Designing a minibinder for an adenine methyltransferase

The target is an adenine methyltransferase from the Terrabacteria group, possibly a single domain of the protein.

Target sequence: MGGHRVFCNPPYGREIGKWVEKAFRTNEDHGNLVVMLLPARTDTKWFHDYIYHKAEIRFIRGRLKFGDSKNSAPFPSMVVVYGQKGN

The site spans a β-sheet edge running from target His4 to Asn9, neighbouring strands bearing Val35, Leu37, Arg58, Val79 and Val81, and a loop from Ile60 to Asp68. The 91-residue binder pairs a strand with that edge and lays two helices alongside it.

Starting binder: SALLDRYFRALVRVNERNNRRMGRDIGIVIELDRRGAVKIRPASRRFSAADKAELRRFARRAYIILARILYGPADAPPEPRITVSPRPAAQ

Co-folded model of the target and the binder:
Amino acid sequence: MGGHRVFCNPPYGREIGKWVEKAFRTNEDHGNLVVMLLPARTDTKWFHDYIYHKAEIRFIRGRLKFGDSKNSAPFPSMVVVYGQKGN
Amino acid sequence: SALLDRYFRALVRVNERNNRRMGRDIGIVIELDRRGAVKIRPASRRFSAADKAELRRFARRAYIILARILYGPADAPPEPRITVSPRPAAQ
């Protein structure tokens, strides 16, 4: 699976950290470029374990909502990039 | 850099549109290669034929943007060959 490029918008539930770990490992093990769309929860274990000082982060100005629900609180988001490795 | 930010914001908007049209928050992985193969993998199990058609439309819209991010502005990206392939619940 080397050479593939990946975009991942994981489910935003309790398992999100496992998706983040898998993206990190995919880049570490195979060098694939991986781009993730994630909530900007910088206080989490998965952020510090797999993103902070390990990936490029682009914070999205404003807040995103999923769906048209007036009761759904918008949240801050970030794009996380694990850069392609040529090695 | 400002151009990449615009591309990423456009990708976010396309993703939000897909979530709205599908009527639910599902996890999605898109895998691309330089030859135009595009695999779209919902995190959940199988989808209806209508869901698959919507996922193909999403993949085409996302591909236009992702190709700019991934291949750079000088290359003409190949015509996408899109496959919908649900992933097992392994994560």

Every structure and outcome here comes from computer prediction, not from measurement. Each mutant is compared with the reference, the best design up to that point, which is initially the starting binder.

1. Q: Binder Gln91, the last residue in the chain, just grazes target Lys22. What does Gln91→Thr do?
A: Predicted binding is about the same, and the reference stays. Threonine makes no steady contact with the target, and the light touch it replaces probably contributes little.

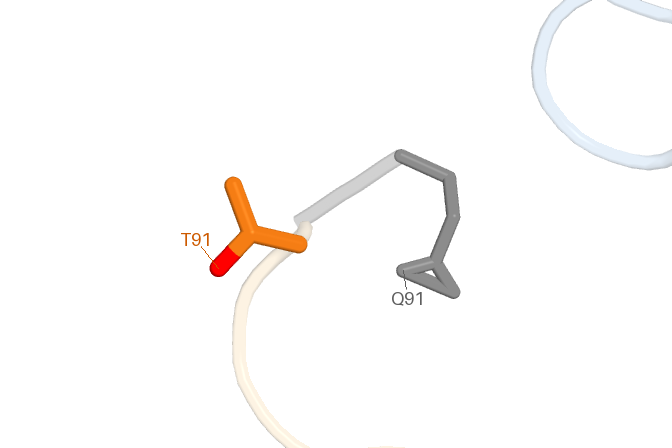
Gln91→Thr, with the old binder laid onto the new pose; close-ups show the old side chain gray, the new one orange and target residues blue, though none is near enough here. Throughout, dashed lines are the polar contacts of just the one model drawn; only those that persist from model to model count as bonds in the text.

2. Q: Leu66, in the binder's second helix, rests against target Phe7. How does Leu66→Tyr fare?
A: Predicted binding is weaker, so leucine stays. Tyrosine still meets Phe7, but binder Leu70 loses contact with target Leu33. The larger, more polar side chain may disturb how this helix sits.

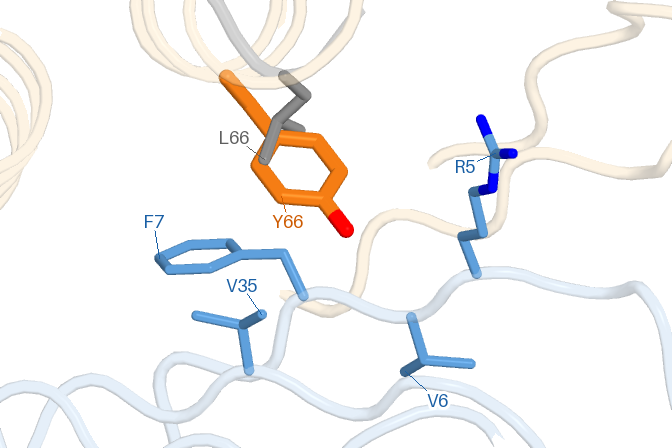
Leu66→Tyr with target Arg5, Val6, Phe7 and Val35.

3. Q: Arg34, in a binder loop, brushes target Arg5, another positive residue. What follows from Arg34→Trp?
A: The mutant has weaker predicted binding and is dropped. Tryptophan finds no lasting partner, although binder Phe8 gains target Val81 and binder Arg87 gains target Trp19. The contacts do not explain the decline.

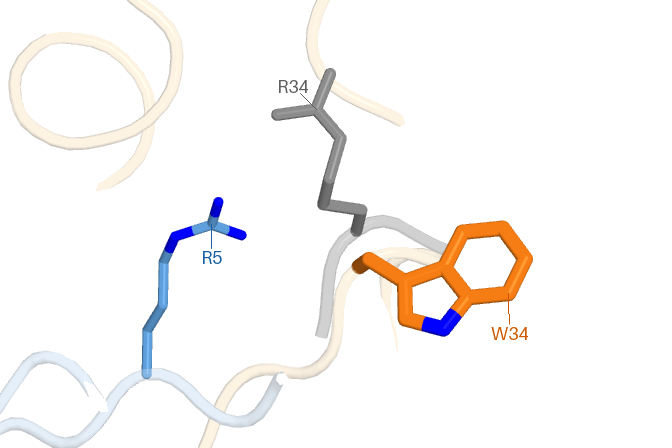
Arg34→Trp with target Arg5.

4. Q: Arg20, in the binder's first helix, lightly touches target Gly67 and Asp68. What happens with Arg20→Ser?
A: Predicted binding hardly changes, and arginine is retained. Serine only skims Gly67. Elsewhere, binder Asn19 gains a hydrogen bond to target Asn9, while binder Val29 leaves target Cys8. The arginine's charge appears to matter little here.

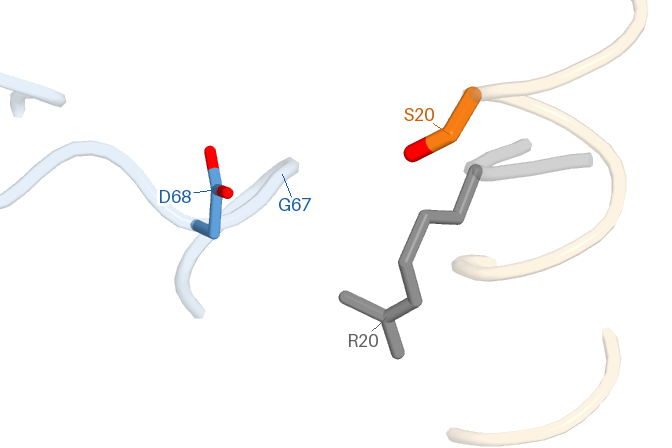
Arg20→Ser with target Gly67 and Asp68.

5. Q: Tyr71, in the binder's second helix, makes only glancing contact with target Arg5. What is the effect of Tyr71→Ser?
A: It weakens predicted binding, so tyrosine remains. Serine has no steady target contact. The ring may cover Arg5 or support the helix more than its light touch suggests.

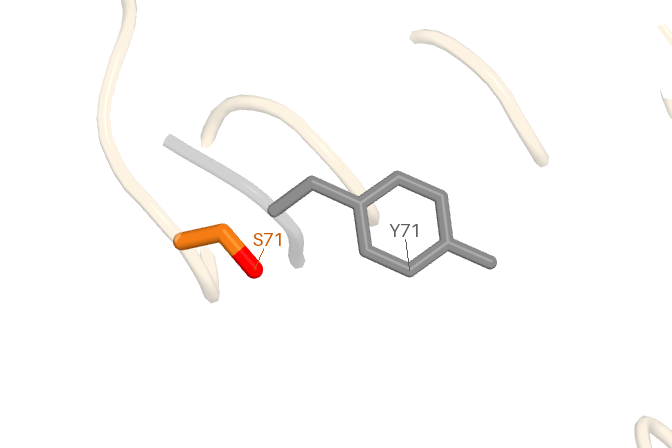
Tyr71→Ser, with the old binder laid onto the new pose and no target residue close enough to draw.

6. Q: Asn15, in the binder's first helix, hydrogen-bonds to target Asn9 and lies against both it and Leu37. What comes of Asn15→Trp?
A: Predicted binding is stronger, and this mutant becomes the reference. Tryptophan keeps the bond to Asn9 and trades Leu37 for target Phe66. Binder Asn19 also gains a hydrogen bond to the backbone of target Gly67, and binder Phe8 and Glu31 reach target Val35 and His4, respectively. The indole probably suits this spot because it combines a hydrogen-bond donor with a broad aromatic face.

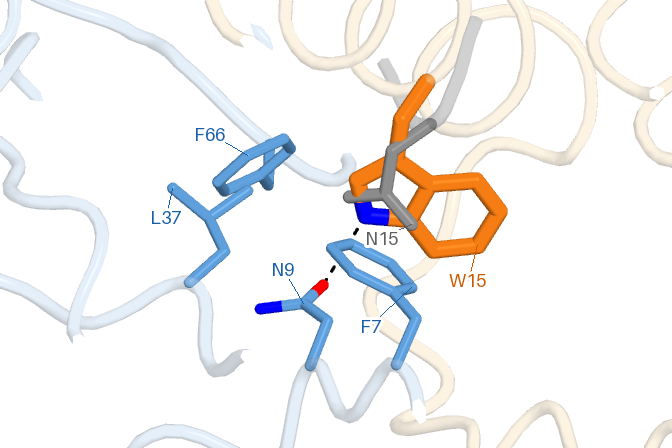
Asn15→Trp with target Phe7, Asn9, Leu37 and Phe66.

7. Q: Glu31, on the binder's strand, leans on target His4. How does the shortening Glu31→Asp turn out?
A: Predicted binding comes out weaker, and glutamate stays. Aspartate adds a hydrogen bond to His4, but binder Asn19 loses its bond to target Gly67, and binder Leu70 and Tyr71 lose theirs to target Arg5. The new local bond may come at the cost of the wider fit.

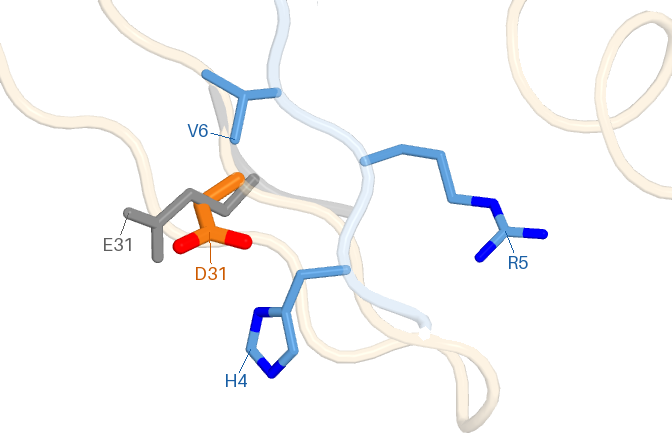
Glu31→Asp with target His4, Arg5 and Val6.

8. Q: Gly27, in the loop before the binder's strand, hardly touches target Asn9, Pro10 and Pro11. What does Gly27→Phe bring?
A: Weaker predicted binding, so glycine is kept. The ring settles against all three and target Tyr12, while binder Arg87 leaves target Trp19. The added contacts do not account for the result; perhaps the loop needs glycine's backbone flexibility.

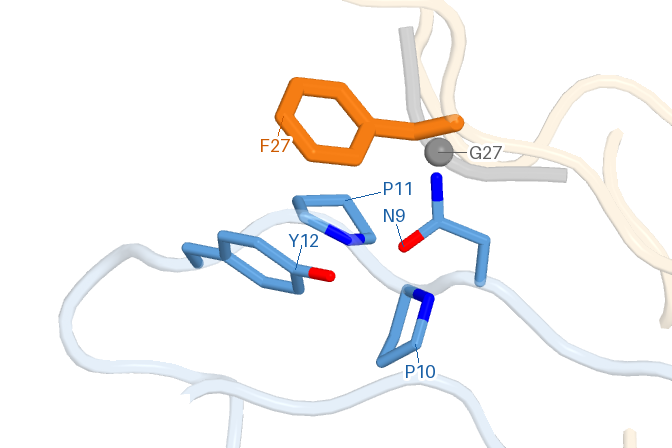
Gly27→Phe with target Asn9, Pro10, Pro11 and Tyr12.

9. Q: Leu11, in the binder's first helix, sits against target Phe7. What happens with Leu11→Phe?
A: This substitution makes predicted binding stronger and joins Trp15 in the reference. The partner is still Phe7, which binder Leu66 no longer contacts, and binder Arg13 now meets target Leu64. One aromatic ring against another plausibly makes a closer fit than leucine does.

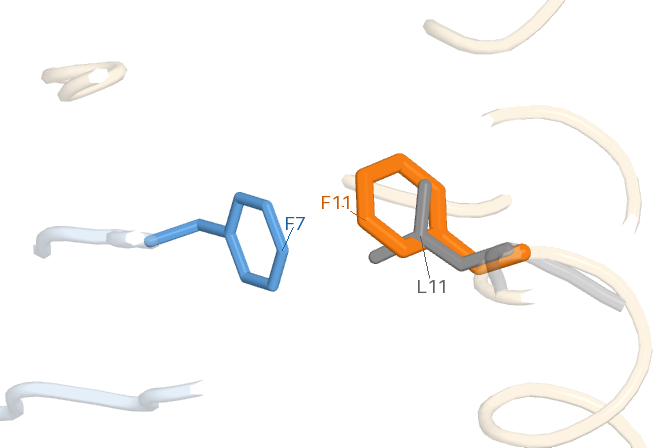
Leu11→Phe with target Phe7.

10. Q: Leu70, in the binder's second helix, has a backbone hydrogen bond to target Arg5 and contacts Arg5, Val6 and Val35. How does Leu70→Phe fare?
A: Predicted binding grows stronger, and the substitution is carried forward. Phenylalanine keeps those contacts and adds target Phe7 and Leu33, though binder Arg13 loses target Arg63 and Leu64. The ring likely fills this largely hydrophobic patch more completely.

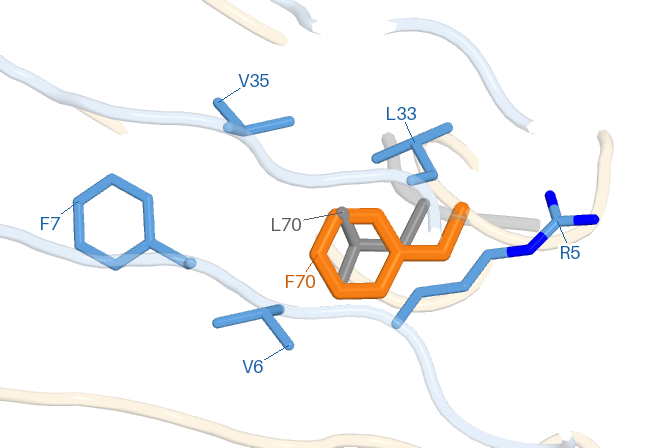
Leu70→Phe with target Arg5, Val6, Phe7, Leu33 and Val35.

11. Q: Binder Phe70 now spans target Arg5, Val6, Phe7, Leu33 and Val35. What is the result of Phe70→Met?
A: Predicted binding is much weaker, and phenylalanine stays. Methionine keeps the backbone bond but loses both valines, which leucine and phenylalanine each reach. Being hydrophobic seems insufficient without the shape to cover that part of the sheet.

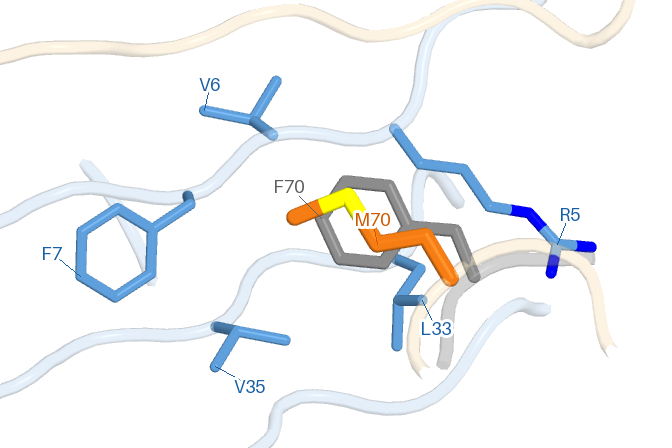
Phe70→Met with target Arg5, Val6, Phe7, Leu33 and Val35.

12. Q: Val12, in the binder's first helix, nestles against target Leu37 and Leu64. What does Val12→Met do?
A: With methionine, predicted binding is weaker, so valine remains. The longer side chain keeps Leu37 but swaps Leu64 for target Ile60, and binder Glu16 loses target Phe66. The extra length may shift the helix against the target's loop.

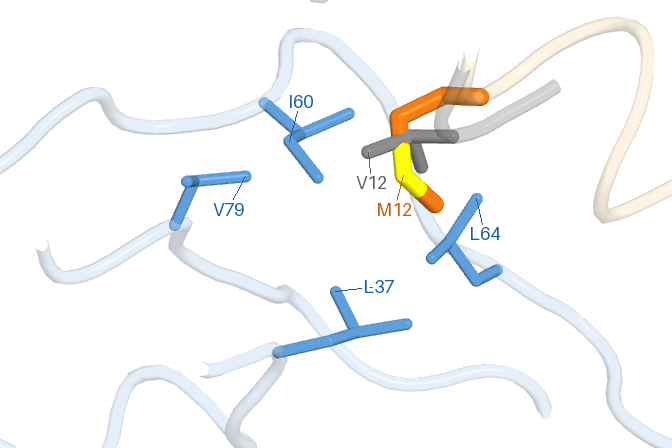
Val12→Met with target Leu37, Ile60, Leu64 and Val79.

13. Q: Leu32, on the binder's strand, pairs backbone to backbone with target Arg5. What follows from Leu32→Glu?
A: The outcome is weaker predicted binding, and the reference is unchanged. Glutamate forms a salt bridge with Arg5 and extends the backbone pairing to target His4, yet binder Glu31 and Asp33 stop resting on His4. Leucine may help hold the strand in place within the binder, a role a polar residue would fill poorly.

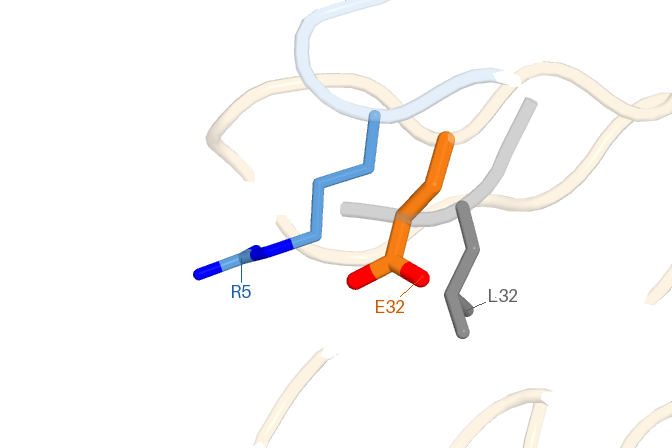
Leu32→Glu with target Arg5.

14. Q: Starting again from binder Leu32 and its backbone bond to target Arg5, what about the uncharged Leu32→Gln?
A: Predicted binding is far weaker, so leucine stays. Glutamine also pairs with target His4 and Arg5, and binder Glu31 and Asp33 again come off His4, but there is no salt bridge. Both mutants fit a preference for a hydrophobic residue, with glutamate's salt bridge perhaps offsetting part of the cost.

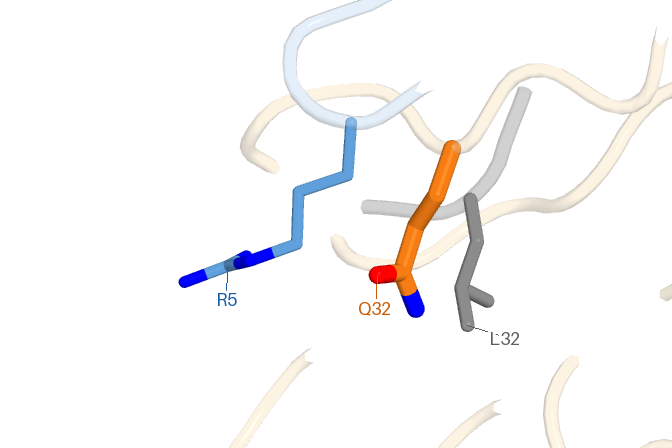
Leu32→Gln with target Arg5.

15. Q: Phe8, in the binder's first helix, lies on target Val35, Arg58, Val79 and Val81. What does Phe8→Tyr, one added hydroxyl, do?
A: It leaves predicted binding weaker and is not kept. Tyrosine has the same partners, but binder Leu4, Glu16 and Phe70 lose target Arg58, Phe66 and Phe7, respectively. A hydroxyl with no bond to the target is probably costly among valines.

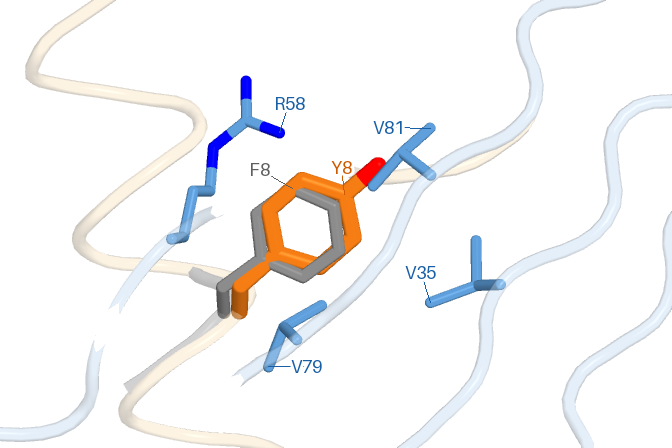
Phe8→Tyr with target Val35, Arg58, Val79 and Val81.

16. Q: In the current reference, binder Tyr71 lies along target Arg5 and hydrogen-bonds to the backbone of target Gly3 and Arg5. How does Tyr71→Lys turn out?
A: Predicted binding becomes much weaker, and tyrosine is retained. Lysine loses both bonds and only grazes Arg5. Like serine, it lacks the ring and its long-reaching hydroxyl, and its positive charge may also be repelled by the arginine.

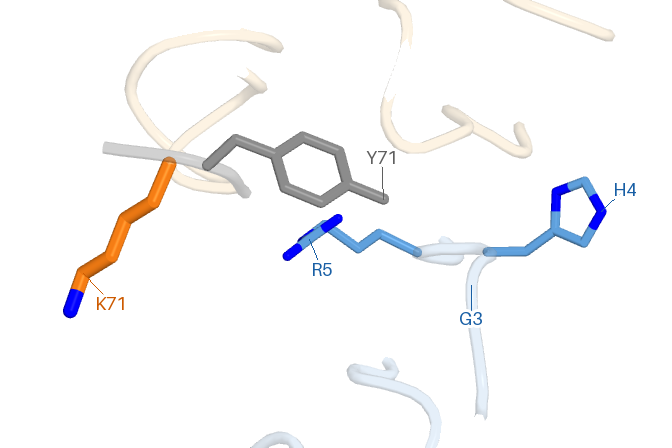
Tyr71→Lys with target Gly3, His4 and Arg5.

The best design overall is mutant 10, carrying Asn15→Trp, Leu11→Phe and Leu70→Phe. Its predicted binding is far stronger than the starting binder's, and its interface is modelled with confidence.

Final binder: SALLDRYFRAFVRVWERNNRRMGRDIGIVIELDRRGAVKIRPASRRFSAADKAELRRFARRAYIILARIFYGPADAPPEPRITVSPRPAAQ

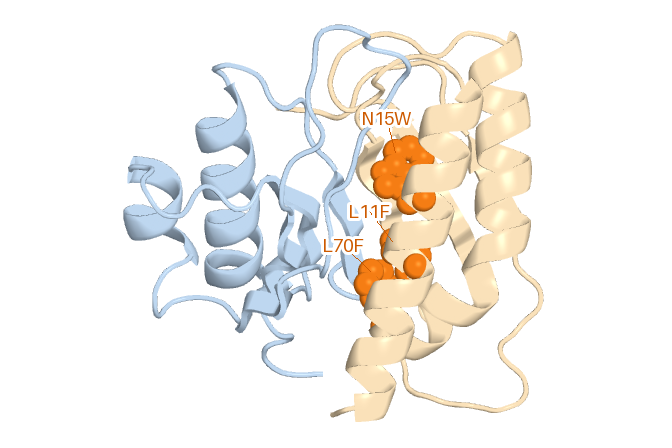
The final complex, with the target pale blue, the binder pale orange and the side chains that differ from the start as orange spheres.

What does this target want from a binder? The predictions favor a strand whose backbone, at binder positions 28, 30 and 32, pairs with target Asn9, Phe7 and Arg5, flanked by well-fitted aromatic side chains. On the first helix, these are Phe8 over the target's valines, Phe11 against target Phe7, and Trp15 between target Asn9 and Phe66. Compact Val12 meets target Leu37 and Leu64, while binder Asp5, never varied here, forms a salt bridge with target Arg58. On the second helix, the predictions favor Phe70 across the hydrophobic patch and Tyr71 along target Arg5.

They also favor keeping binder Gly27, Glu31, Leu32, Arg34 and Leu66, whereas positions 20 and 91 tolerate the smaller residues tried. They argue against tyrosine at 8 or 66, methionine at 12 or 70, polar residues at 32, and losing the ring at 71. An extra hydrogen bond, salt bridge or contact is no guarantee of stronger predicted binding, since the rest of the interface can shift with it.